The site on this target, an archaeal DUF86 domain-containing protein, is a stretch of largely nonpolar helical surface bordered by a loop and by charged side chains. A binder has to cover the greasy part closely while offering suitable partners to the polar groups around it. All structures and outcomes below come from a structural model, so they are plausible predictions that no experiment has checked.

Target sequence: MKDRVYLLHILESIDLVEEYMRGKSKEDLEENQELQDAIIRRITVIGEAVKNISEELKKANTTIPWTNIAGTRDILVHKYFGVDLNMLWIVINEKLPDLKRKIRSIVQGL

Starting design, a minibinder of 87 residues: DEEDEEEIEELLEAIKANFALFQFFFPKDSPNMKDLKKKAEELLEEFKSIIKERKKGNLSSKVVKKKLKKVKKKFKKIQKEVIKEYQ

A model of the two together, with the target as the first chain:
Amino acid sequence: MKDRVYLLHILESIDLVEEYMRGKSKEDLEENQELQDAIIRRITVIGEAVKNISEELKKANTTIPWTNIAGTRDILVHKYFGVDLNMLWIVINEKLPDLKRKIRSIVQGL
Amino acid sequence: DEEDEEEIEELLEAIKANFALFQFFFPKDSPNMKDLKKKAEELLEEFKSIIKERKKGNLSSKVVKKKLKKVKKKFKKIQKEVIKEYQ
């Protein structure tokens, strides 16, 4: 039951990233420091939520890189100067939607 | 020396942040991505070794800076290959 709360927090954070990026181009992301900061903050919130998910659930869902996502939070919360914006763009448009789909599937099976 | 130390800190921050973000690209199960993941893991160990040797005082600031620039360059090559998989 506690896991469901954190899974929903992950989904909410992804939804916020989608909202922030609505109507935005890659050039908009590159030129807007506040947008970059907001996106990276959501990524760190996702990583924090992952830290609170049970090991039992993580072992049952091995297609999600739980450890990597949690580790991202520990680093990006303090240091993200010089982040490759091409990589950030792909995380926003490819990796977060893929994660959202997988998390939704987990929540539905609870 | 002081300029070198400032540049070293900037290099450390950039390398750490980009490795952290790069971890979202794993695990992709294509053979090319497995090779790139292995290369990235090896590079991360090289990076950690440079940091360890710096803390021990075994490397001058000039050598540390040169080594970190090489790590950054190698990592950019890996990043470009991964990004191609999404284009």

The binder's first helix supplies most of the interface, with help from its third. Replacements always refer to binder residues, and each variant is built on and compared with the current lead, initially the starting design.

The first variant, Q79L, changes a third-helix glutamine that rests against target M87. It ranks about the same, and the lead stays. Leucine keeps that contact and reaches target D84, while first-helix contacts shift in both directions, so the added nonpolar surface seems to bring no net gain.

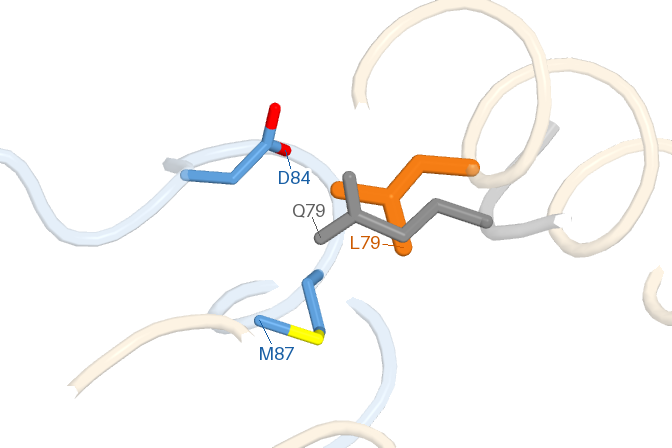
Q79L is shown beside target D84 and M87, with the old side chain gray, the new one orange and target residues blue. Here and below, any dashes link polar atoms that lie close in one sampled model; the description keeps to bonds found in a majority of the models.

N18I+Q23Y+F24E alters three first-helix positions. N18 hydrogen-bonds to the backbone of target G82 and D84, Q23 touches target N68, and F24 lies among target I43, I69, T72 and V91. Predicted binding is far weaker, and the model cannot place the binder reliably. Burying a charge in nonpolar surroundings and losing the asparagine's hydrogen bonds are both plausible causes.

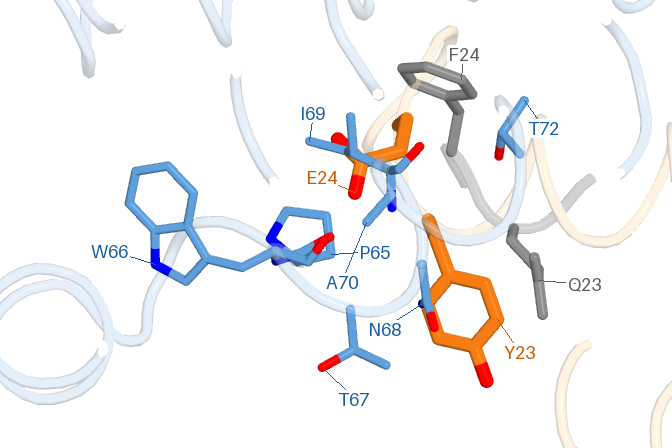
F24E and Q23Y are laid onto the earlier design's pose, near target P65, N68, I69 and T72.

Y86W replaces a third-helix tyrosine that contacts target I90, E94 and K95 and hydrogen-bonds to the lysine. The variant ranks worse, with an uncertain binding position. Tryptophan is bulkier and lacks the hydroxyl, which may suit this partly charged edge less well.

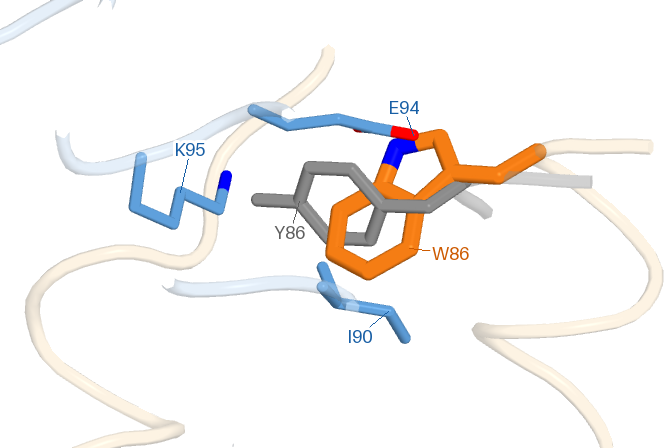
Y86W is shown with target I90, E94 and K95.

N18V+F24Y again changes the asparagine bonded to the target loop and the phenylalanine in the nonpolar pocket. It is expected to be a much weaker binder, and no dependable arrangement emerges. Valine cannot make side-chain hydrogen bonds, and tyrosine may bury an unpaired hydroxyl, but the two effects cannot be separated.

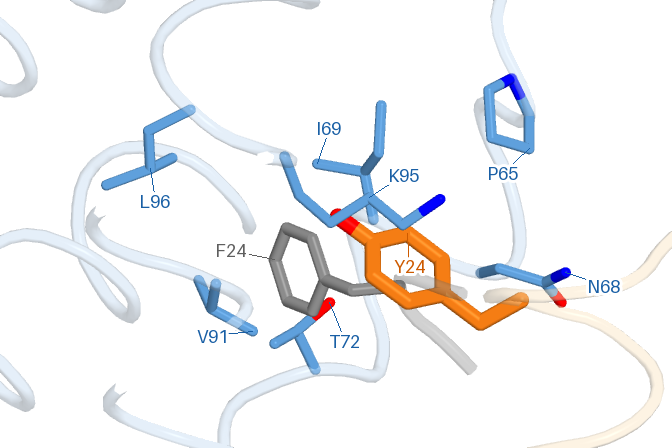
F24Y is shown with target residues including I69, T72, V91 and K95.

F24W changes only the ring that contacts target I43, I69, T72 and V91. Predicted binding is stronger, and this variant becomes the current lead. Tryptophan gives up I43 but keeps the others and extends to target K95, L96 and L99. The larger ring probably fills the pocket more completely, outweighing a lost backbone hydrogen bond between binder A20 and target T72.

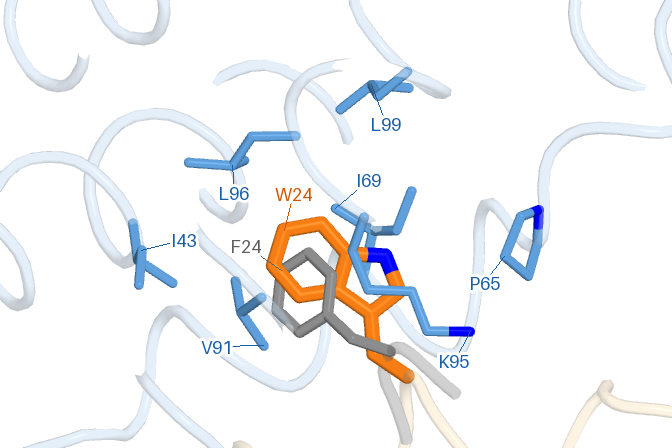
F24W is shown among target I43, I69, V91, K95, L96 and L99.

F22H replaces a first-helix phenylalanine that leans on target M87. The design ranks worse. Histidine touches the same methionine, so the contacts do not explain the drop, although a more polar ring may be a poorer partner for it.

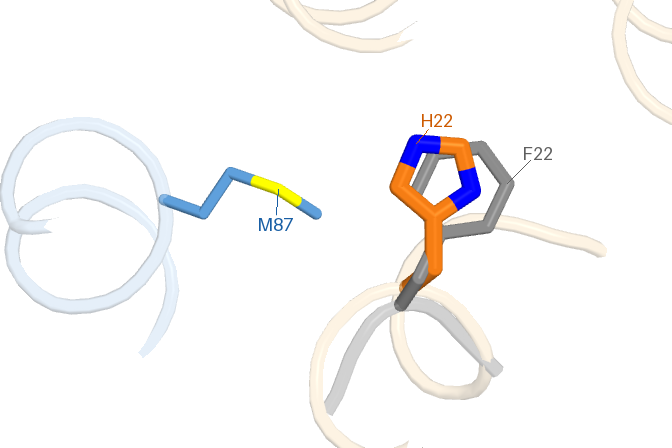
F22H is shown beside target M87.

A14S+F22N+P27K changes an alanine with no consistent target contact, the phenylalanine at target M87, and a loop proline touching target P65. Predicted binding is much weaker, and the binder's placement is unresolved. A polar residue at position 22 may again be costly, and removing the proline could loosen the loop.

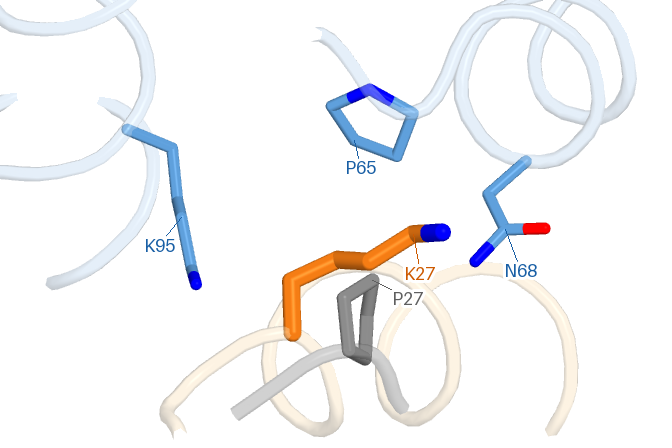
P27K is laid onto the earlier design's pose, near target P65, N68 and K95.

In N18A+F25Y+Q79G, the outgoing residues are the loop-binding asparagine, a phenylalanine against target M87, I90 and V91, and the glutamine at target M87. This combination ranks far worse and yields no trustworthy complex. Lost hydrogen bonds, a hydroxyl on a nonpolar patch and a helix-weakening glycine could each contribute.

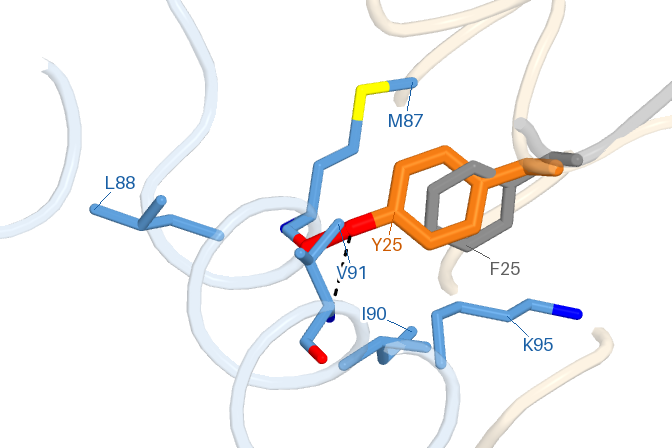
F25Y is shown with target M87, L88, I90, V91 and K95.

E10Q+Q23L neutralizes a first-helix glutamate that has no steady partner and replaces the glutamine at target N68. A weaker binder is expected. Q10 remains unengaged, and L23 keeps the N68 contact and its backbone hydrogen bond. Binder L21 loses target M87 and V91, which may matter, though other contacts are gained.

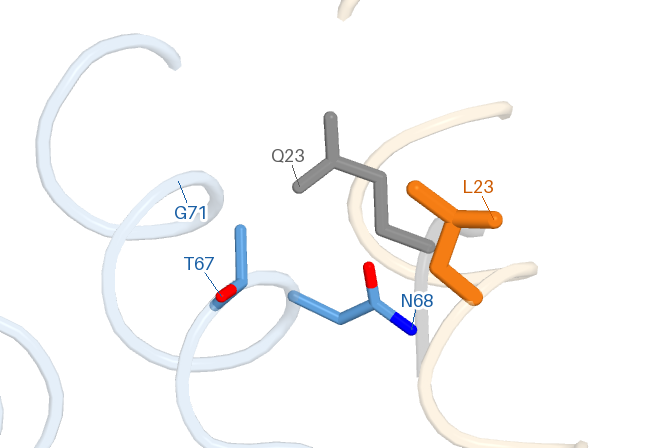
Q23L is shown with target T67, N68 and G71.

A14L+W24L enlarges the unengaged alanine and replaces the tryptophan spanning the pocket from target I69 to L99. Predicted binding is far weaker, with no reliable docking geometry. Leucine probably underfills the pocket, but crowding at position 14 is also possible.

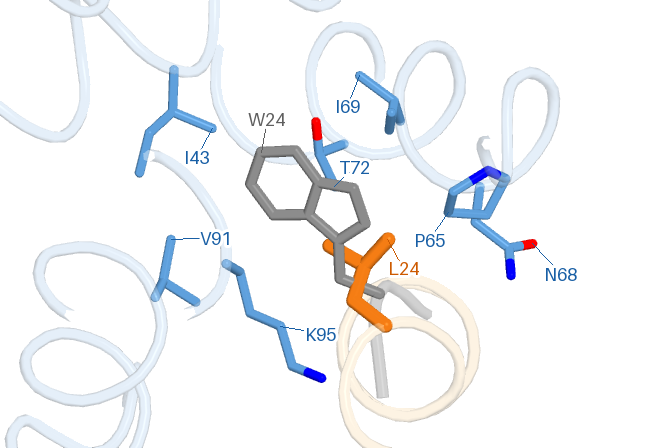
W24L is shown with target residues including I43, I69, T72 and V91.

F26M+Y86R changes a loop phenylalanine that grazes target N68 and the tyrosine hydrogen-bonded to target K95. It ranks worse. M26 finds no stable contact, while R86 forms a salt bridge with target E94 but brings its positive charge close to K95. That repulsion and the lost hydrogen bond may outweigh the new ion pair, and the third helix also loses its hold on target M87.

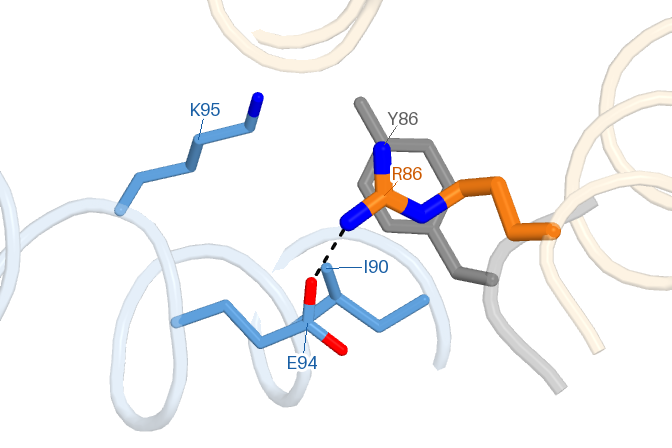
Y86R is shown with target I90, E94 and K95.

Q23L+K37Y+I83V replaces the glutamine at target N68, a second-helix lysine without a regular target contact, and a third-helix isoleucine against target N86, M87 and I90. This variant is expected to be a stronger binder and takes over as the current lead. L23 now touches target G71 and T72 as well as N68, Y37 hydrogen-bonds to N68, and V83 retains N86 and I90. The new hydrogen bond is a plausible contributor, but no replacement is isolated, and Q23L also appeared in a variant that ranked worse.

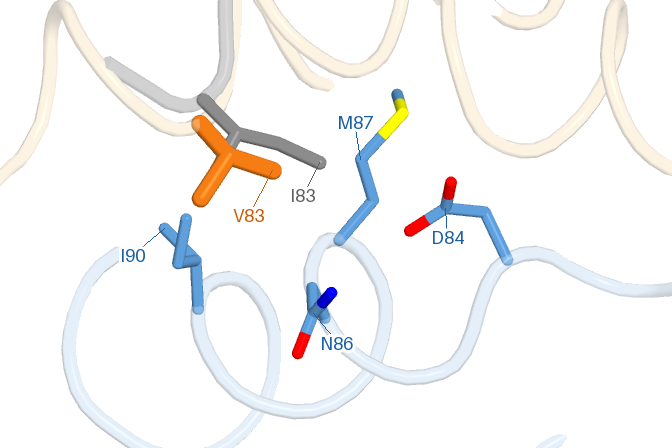
I83V is shown with target D84, N86, M87 and I90.

E10Q+F25L changes the glutamate, which now touches target F81, and the phenylalanine against target M87, I90, V91 and K95. Predicted binding is stronger, and both replacements are carried forward. Q10 stays on F81, and L25 keeps the nonpolar contacts while releasing K95. Binder N18 gains target M87 and Q79 hydrogen-bonds to target D84, although F22 leaves M87. The smaller leucine may let the helices settle differently, but the credit belongs to the pair.

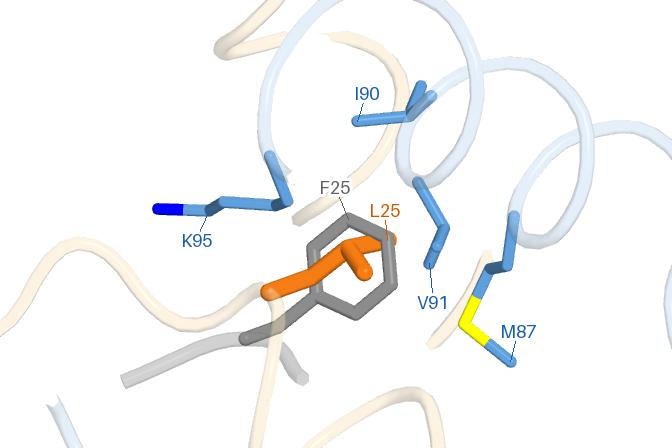
F25L is shown with target M87, I90, V91 and K95.

E13Y+A20M+L25K alters a first-helix glutamate at target K79, an alanine close against target T72 and I75, and the newly introduced leucine. The result ranks far worse, and the model settles on no convincing placement. Lysine puts a charge on the nonpolar patch, and the two enlarged side chains may not fit.

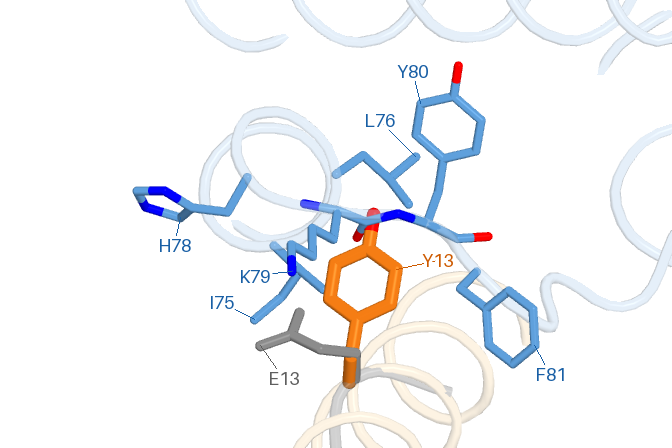
E13Y is laid onto the earlier design's pose, near target I75, L76, K79, Y80 and F81.

E13S+A17V replaces that same glutamate and a first-helix alanine that only brushes target I75, L76, Y80 and V83. Predicted binding is essentially unchanged, so the lead stays. S13 touches target V77 instead of K79, and V17 contacts target I40, I75 and V83. Better packing at 17 may offset the loss at 13, or both changes may matter little.

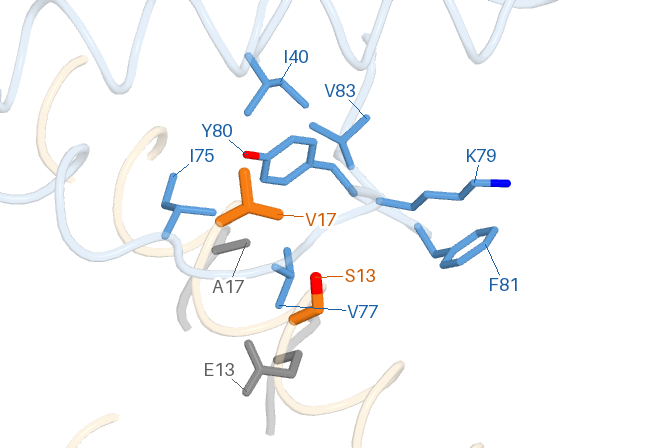
A17V and E13S are shown with target residues including I40, I75, V77, K79 and V83.

E13H changes only the glutamate beside target K79. It is expected to be a far weaker binder. Histidine still touches the lysine, and binder L21 loses target M87, but the contacts hardly explain so large a drop. Since serine was tolerated alongside A17V, the ring may be a problem in addition to the lost negative charge.

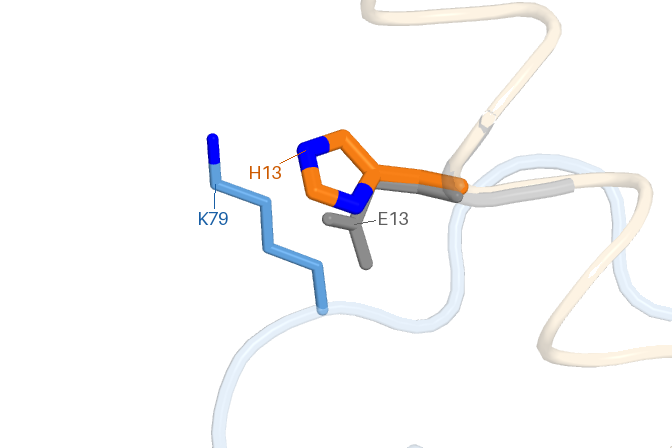
E13H is shown beside target K79.

The best design overall carries E10Q+Q23L+F24W+F25L+K37Y+I83V. It ranks far better than the starting design, and its interface is modelled with confidence.

Final design: DEEDEEEIEQLLEAIKANFALFLWLFPKDSPNMKDLYKKAEELLEEFKSIIKERKKGNLSSKVVKKKLKKVKKKFKKIQKEVVKEYQ

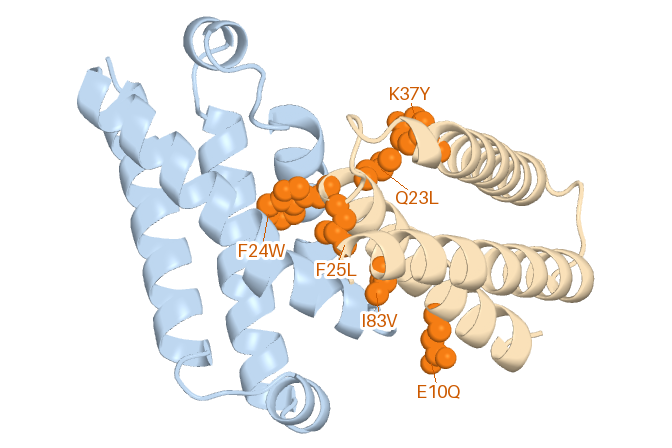
The final complex is shown with the target pale blue, the binder pale orange and the side chains that differ from the start as orange spheres.

The predictions favor a large aromatic residue at binder position 24, with tryptophan outranking phenylalanine in the pocket formed by target I69, T72, V91, K95 and L96. Around target M87, I90 and V91, they favor nonpolar side chains: leucine at 21 and 25, phenylalanine at 22, and a branched residue such as valine at 83. At the polar rim, the best design keeps N18 bonded to the backbone of target G82 and D84, Y86 bonded to target K95, and E13 beside target K79. The case for N18 is indirect, because every variant that lost it also changed something else, and Q10, L23, L25, Y37 and V83 are likewise supported only in combinations. Single replacements argue against histidine at 13 or 22 and tryptophan at 86. More tentatively, the predictions disfavor charged or hydroxyl-bearing side chains at 24 and 25, a smaller residue at 24, and a positive charge next to target K95.